Biochemist: The target is a RelE/StbE family addiction module toxin from the Parcubacteria group: MYRIVYTRKFLKDFKKCSKSGISFREKLNEVIELLGSGSTLPEKYKDHKLNGEWEGYRECHILFDLLLVYKYCDKNVELVTLDTHDALF

The starting binder is a nanobody, numbered sequentially along its chain: DVQLQESGGGLVQAGGSLRLSCAASGSTISKYNAGWWRQAPGKEREFVARIRTSGSIRLADSVKGRFTISIDSAENTLALQMNRLKPEDTAVYYCFAVSYPLYWGQGTQVTVSS

Predicted structure:
């Protein structure tokens, strides 16, 4: 199993994304479970590699317009940020 | 923080039953999506079962009708009842709990002999 690293940036973004959204929490929890297990994410999360300044990172869709940026590194999965597509790119 | 301790693994004959337990400390297990993943030697990890904070349950197709997942609120434990065990159920079983952050147990070995 992978250890999840919750970066300071991710923690700040998580607080901003509102903790009251049931759909957000359930989808984030499922993605975190899957990343921790090392499993491939289901197609609905549109998981893929990033390019350019984000080379070596991956992103997936937690909500329609909310992306999780993350990276596998050795035995860890680093959660880097949560933000909208426009804010990230 | 939550600590998870698995127990109940062991060696069992095909067709037999085992009950795995995952004792939680540091928080109430029902506040988390909780469940089990397993890994057999030389294979990728496999989802087994999950119970959500809503109480809704999902089982992997491979264990449907044979495995039952439940929470004992009084003991603060997650349980996996495994019936009609098959050799392909042989694996290390890991319990997890997630509601940001994710916690894993250490794993318990289940070996099913033919």
């Amino acid at each position: 199993m992978y250890r999840i690293v919750y970066t300071r940036k991710f923690l700040k973004d998580f607080k901003k994304c509102s903790k009251s959204g049931i759909s957000f929490r359930e989808k984030l929890n499922e993605v975190i479970e899957l990343l921790g297990s090392g499993s491939t994410l289901p197609e609905k999360y549109k998981d893929h590699k990033l390019n350019g300044e984000w080379e070596g990172y991956r992103e997936c869709h937690i909500l329609f317009d909310l992306l999780l940026v993350y990276k596998y590194c050795d035995k860890n999965v680093e959660l880097v940020t949560l933000d909208t597509h426009d804010a990230l790119f | 923080d939550v600590q998870l301790q698995e127990s109940g693994g062991g060696l069992v004959q095909a067709g037999g039953s085992l009950r795995l337990s995952c004792a939680a400390s540091g928080s109430t297990i029902s506040k988390y999506n909780a469940g089990w993943w397993r890994q057999a030697p030389g294979k990728e990890r496999e989802f087994v079962a999950r119970i959500r904070t809503s109480g809704s349950i999902r089982l992997a197709d491979s264990v449907k009708g044979r495995f039952t997942i439940s929470i004992d609120s009084a003991e603060n434990t997650l349980a996996l009842q495994m019936n009609r065990l098959k050799p392909e159920d042989t694996a290390v079983y890991y319990c997890f709990a997630v509601s940001y952050p994710l916690y894993w147990g250490q794993g318990t070995q289940v070996t099913v002999s033919s």

How does it sit on the toxin?

Structural biologist: The structures and every effect on binding are computed, not measured. The nanobody's CDR3 lies across the target's helices and a strand, with Val98, Tyr100 and Leu102 covering a largely hydrophobic patch that includes target Ile4, Tyr6, Phe10, Phe14 and Ile32. From CDR2, Arg50 and Arg52 form salt bridges with target Glu33 and Glu26, respectively. Framework residues Trp37, Arg45, Tyr94 and Trp104 meet the target around Met1, Glu33 and Ser37. This design is our first template, the running best on which each replacement is made.

Biochemist: What does Val98→Pro in CDR3 do?

Structural biologist: It is predicted to be deleterious. Valine rests against target Asn29 and Ile32, whereas the proline candidate cannot be placed reliably. Proline's ring may restrict the loop's backbone unfavorably.

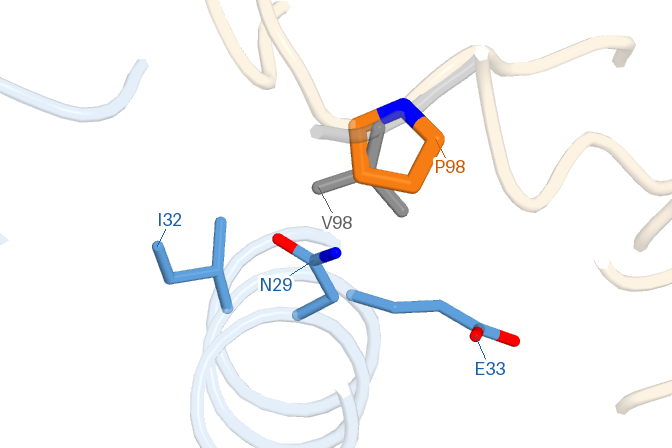
Val98→Pro overlaid on the template's pose, with the old side chain gray, the new one orange, and target Asn29, Ile32 and Glu33 blue. Here and below, any dashes link polar atoms that lie close in one sampled model; the text goes by what most predictions agree on, which may be fewer bonds.

Biochemist: And Thr53→Asp in CDR2?

Structural biologist: Computed binding goes down. Threonine has no consistent target contact and the candidate's pose is uncertain, so the contacts don't explain the loss.

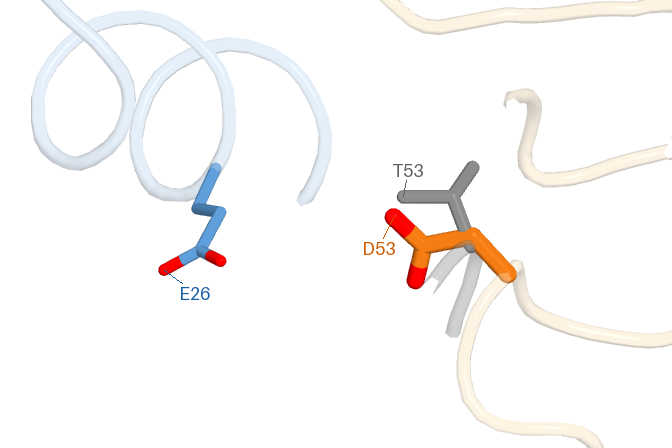
Thr53→Asp, shown with target Glu26.

Biochemist: How about Leu102→Ile in CDR3?

Structural biologist: That candidate is inferior by the score. Leucine lies against target Ile4 and Ile32, and its backbone hydrogen-bonds to Tyr6. Isoleucine yields no dependable pose, perhaps because branching next to the backbone spoils that fit.

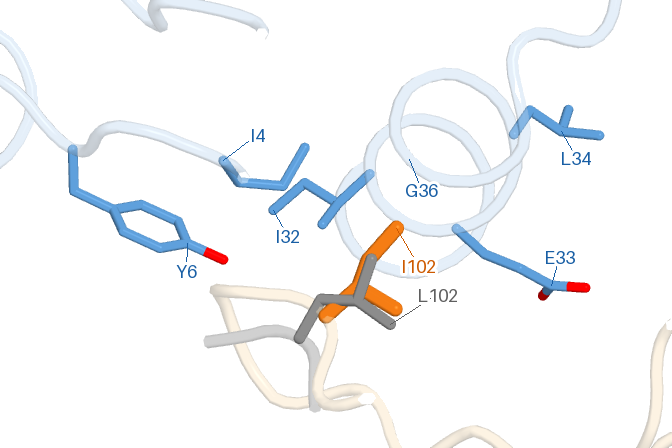
Leu102→Ile overlaid on the template's pose, near target Ile4, Tyr6 and Ile32.

Biochemist: What happens with Tyr100→Leu in CDR3?

Structural biologist: Computed binding goes up sharply, and this becomes the template. Leucine keeps tyrosine's packing against target Tyr6, Phe10 and Phe14 and its backbone hydrogen bond to Asn29, giving up Leu11 but adding a backbone bond to Tyr6. Binder Arg45 and Pro101 lose their packing against target Ser37 and Tyr6, respectively. The smaller hydrophobic side chain may let the loop settle closer to the target's strand.

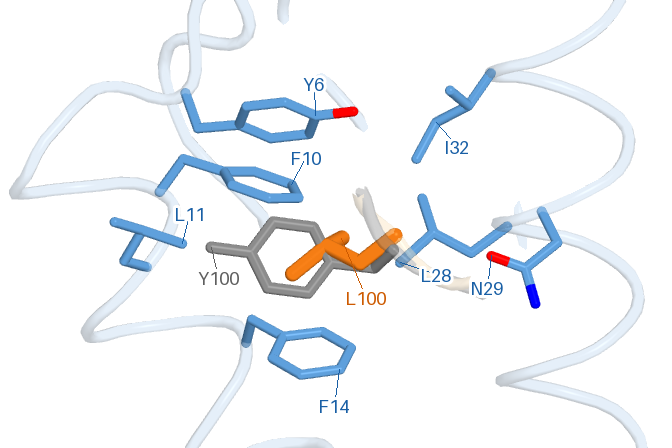
Tyr100→Leu among target Tyr6, Phe10, Leu11, Phe14 and Asn29.

Biochemist: With Leu100 in place, what does Leu102→Ile do?

Structural biologist: It is predicted to be strongly deleterious. Here Leu102 touches target Ile4, Ile32, Glu33 and Gly36 and still bonds to Tyr6, while isoleucine again leaves the pose unresolved. Shape seems to matter beyond hydrophobicity.

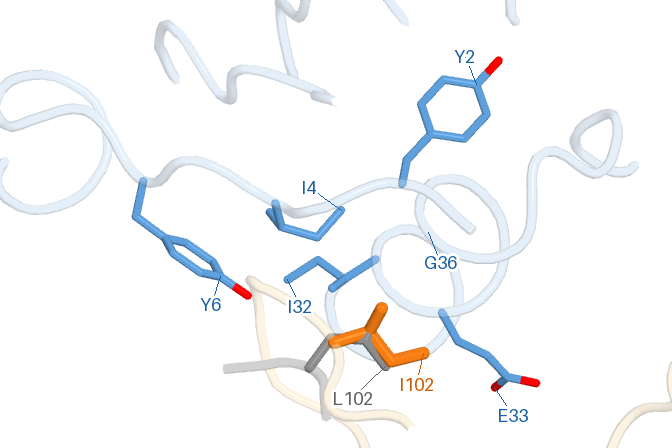
Leu102→Ile overlaid on the template's pose, with target Ile4, Tyr6, Ile32, Glu33 and Gly36.

Biochemist: What about Phe96→Asp in CDR3?

Structural biologist: Computed binding drops steeply. The phenylalanine ring leans on target Glu33, and no trustworthy pose emerges with aspartate. It would remove that packing and could put like charges together.

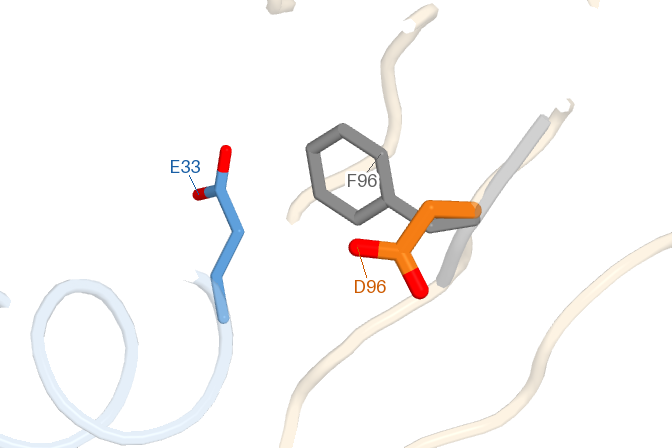
Phe96→Asp overlaid on the template's pose, beside target Glu33.

Biochemist: And Phe96→Met?

Structural biologist: It is far inferior by the score, also without a reliable pose. Methionine is uncharged, so repulsion cannot explain both results. The flat ring against target Glu33 is probably what matters.

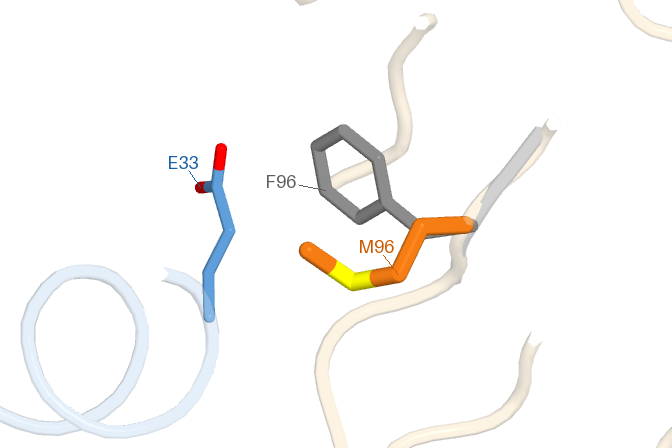
Phe96→Met overlaid on the template's pose, beside target Glu33.

Biochemist: How does Ser99→Thr in CDR3 fare?

Structural biologist: It is predicted to be highly deleterious. Serine only grazes target Asn29, and the threonine candidate has no clear placement. That faint contact doesn't explain so large a loss, though an added methyl might crowd the loop.

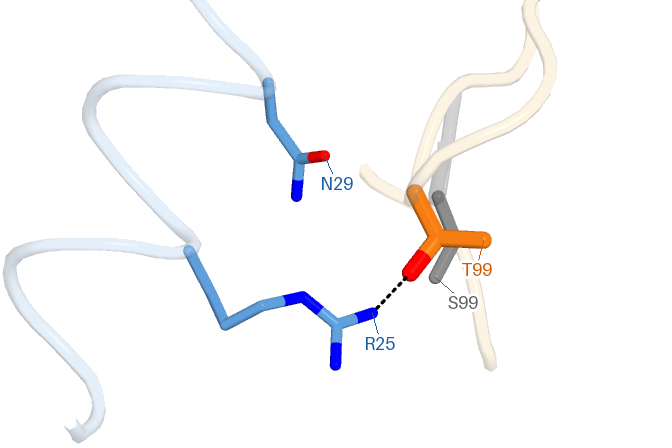
Ser99→Thr with target Arg25 and Asn29.

Biochemist: And Ser99→Asn?

Structural biologist: This is predicted to be beneficial, so Asn99 joins Leu100 in the template. Where serine merely brushes target Asn29, asparagine hydrogen-bonds to target Arg25. Its longer amide side chain plausibly brings an acceptor within the arginine's reach. Binder Arg45 also gains a hydrogen bond to the backbone of target Ser37.

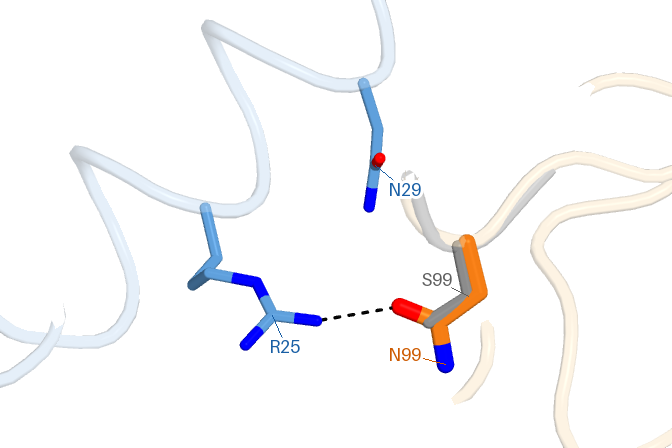
Ser99→Asn with target Arg25 and Asn29.

Biochemist: What does Val98→Ile do?

Structural biologist: Computed binding goes down a long way. Both side chains touch target Asn29 and Ile32, so the contacts offer no explanation. There may be too little room for another carbon.

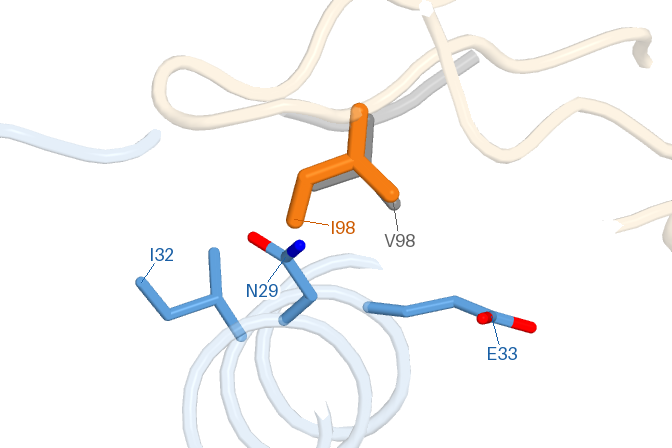
Val98→Ile near target Asn29, Ile32 and Glu33.

Biochemist: What about Leu102→Pro?

Structural biologist: The candidate is much inferior by the score. Leucine nestles against target Ile4 and Ile32, while proline gives no convincing pose. It is shorter and lacks a backbone NH, so both packing and hydrogen bonding along the target's strand could suffer.

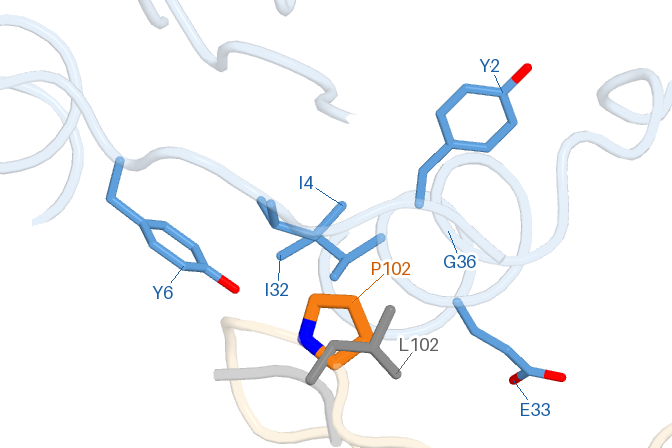
Leu102→Pro overlaid on the template's pose, near target Ile4, Tyr6 and Ile32.

Biochemist: And Asn99→His?

Structural biologist: It is predicted to be strongly deleterious. The hydrogen bond to target Arg25 disappears, leaving only glancing contact with Arg25 and Asn29. The bulkier ring presumably cannot reproduce the amide's geometry.

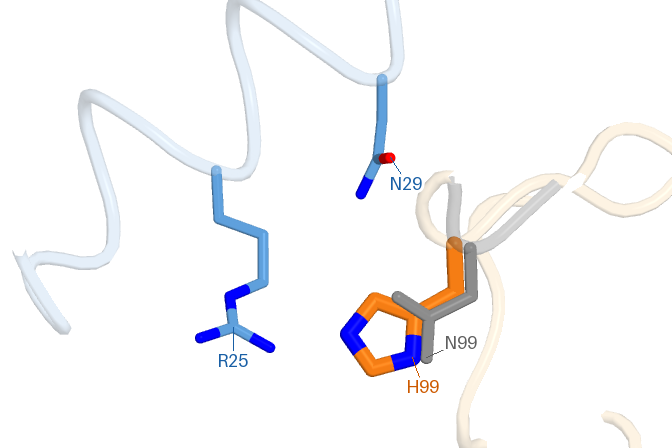
Asn99→His with target Arg25 and Asn29.

Biochemist: Back in CDR2, what does Arg52→Thr do?

Structural biologist: It is predicted to be neutral, and the template keeps arginine. The salt bridge to target Glu26 gives way to hydrogen bonds from binder Thr52 and Ser54, which may compensate. Binder Trp104 also loses contact with target Gly36.

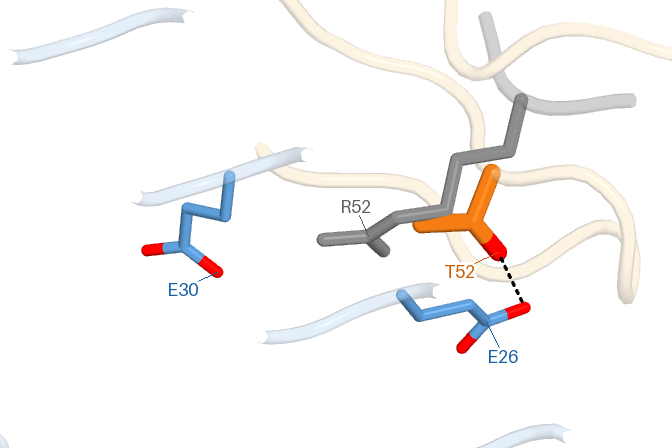
Arg52→Thr with target Glu26 and Glu30.

Biochemist: How does Pro101→Tyr in CDR3 fare?

Structural biologist: It is far superior by the score, and Tyr101 enters the template. Proline hardly reaches target Tyr6, whereas tyrosine packs against it, although binder Trp104 loses its contact with target Gly36. Contact between the aromatic residues probably helps, and removing proline may also relax the backbone.

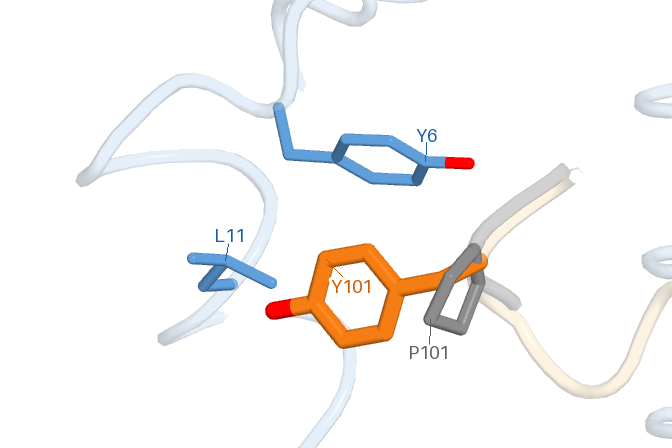
Pro101→Tyr with target Tyr6 and Leu11.

Biochemist: What about Arg50→Lys in CDR2?

Structural biologist: Computed binding is essentially unchanged, so arginine stays. Arginine pairs with target Glu33, and lysine with both Glu30 and Glu33. Either positive charge seems to suit this acidic helix face, with no evident gain from the added salt bridge.

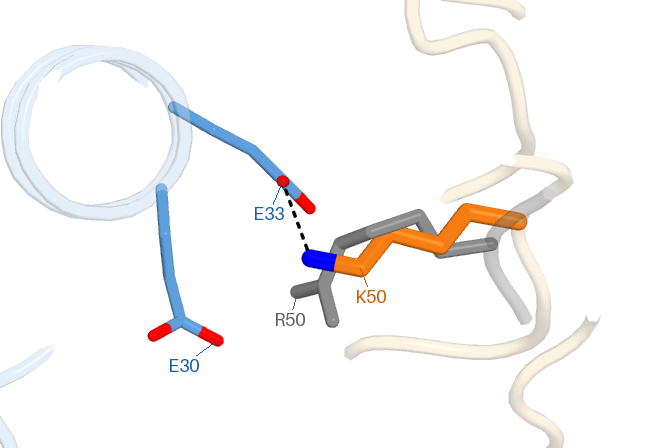
Arg50→Lys with target Glu30 and Glu33.

Biochemist: And Leu100→Gly?

Structural biologist: Computed binding falls sharply. The backbone hydrogen bonds to target Tyr6 and Asn29 survive, but packing against Tyr6, Phe10 and Phe14 vanishes. This suggests that the aromatic patch needs a hydrophobic side chain, and glycine may loosen the loop too.

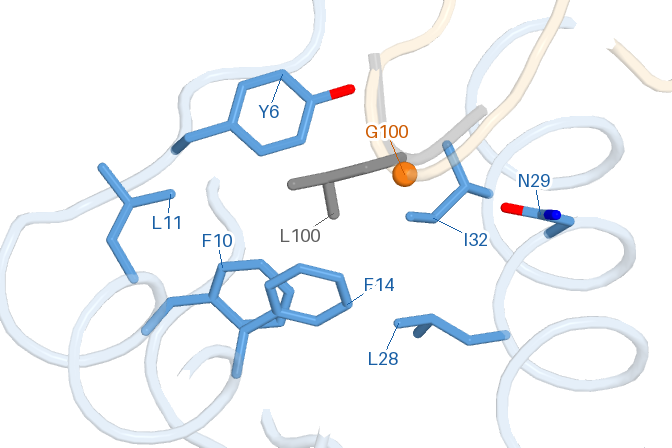
Leu100→Gly among target Tyr6, Phe10, Phe14 and Asn29.

Biochemist: What does Tyr101→Asp do?

Structural biologist: It is predicted to be deleterious. Packing against target Tyr6 is exchanged for a backbone hydrogen bond to it, while binder Leu102 loses its own bond to Tyr6 and its contact with target Glu33. Binder Trp104 gains a hydrogen bond to the backbone of target Tyr2 and touches Gly36 again, apparently too little to offset those losses.

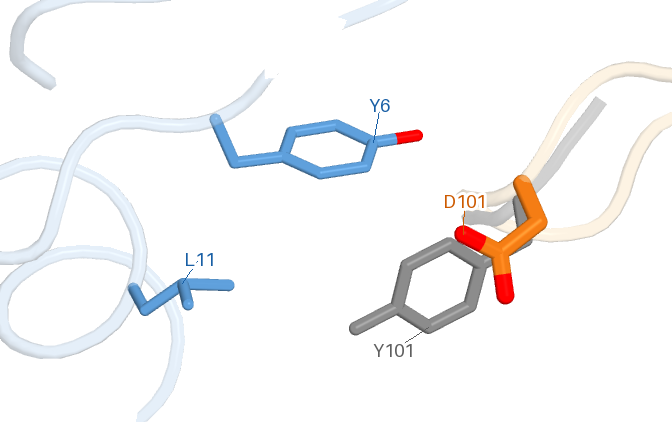
Tyr101→Asp with target Tyr6 and Leu11.

Biochemist: Which design comes out best overall?

Structural biologist: The one carrying Ser99→Asn, Tyr100→Leu and Pro101→Tyr: DVQLQESGGGLVQAGGSLRLSCAASGSTISKYNAGWWRQAPGKEREFVARIRTSGSIRLADSVKGRFTISIDSAENTLALQMNRLKPEDTAVYYCFAVNLYLYWGQGTQVTVSS

It is far superior to the start by the score, and its interface is confidently predicted. In this model, binder Arg52 pairs with target Glu30, and Asn33 in CDR1 hydrogen-bonds to target Glu26. The bond from binder Asn99 to target Arg25 does not show up here, so that explanation remains tentative.

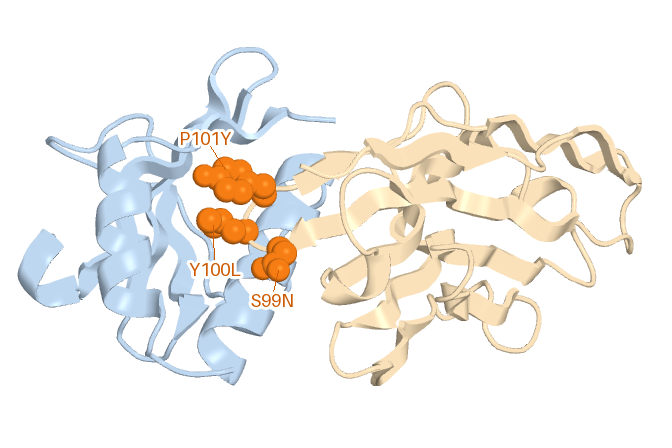
The whole final complex, with the target pale blue, the binder pale orange and the side chains that differ from the start as orange spheres.

Biochemist: So what does this target want from a binder?

Structural biologist: The predictions favor a closely fitted CDR3. That means leucine at 100 against target Tyr6, Phe10 and Phe14, an aromatic tyrosine at 101 against Tyr6, and leucine at 102 against Ile4 and Ile32, supported by backbone hydrogen bonds to target Tyr6 and Asn29. They also prefer phenylalanine's ring at binder position 96, a compact valine at 98 and asparagine's amide at 99.

Around that core, framework Trp37, Arg45, Tyr94 and Trp104 contribute contacts, though no candidate tests them. The target's glutamates appear more tolerant, accepting arginine or lysine at binder position 50 and arginine or threonine at 52. In the binder, the predictions argue against proline at 98, 101 or 102, aspartate at 53, 96 or 101, and glycine at 100. Even conservative replacements in CDR3, such as isoleucine at 98 or 102 and threonine at 99, are expected to weaken binding.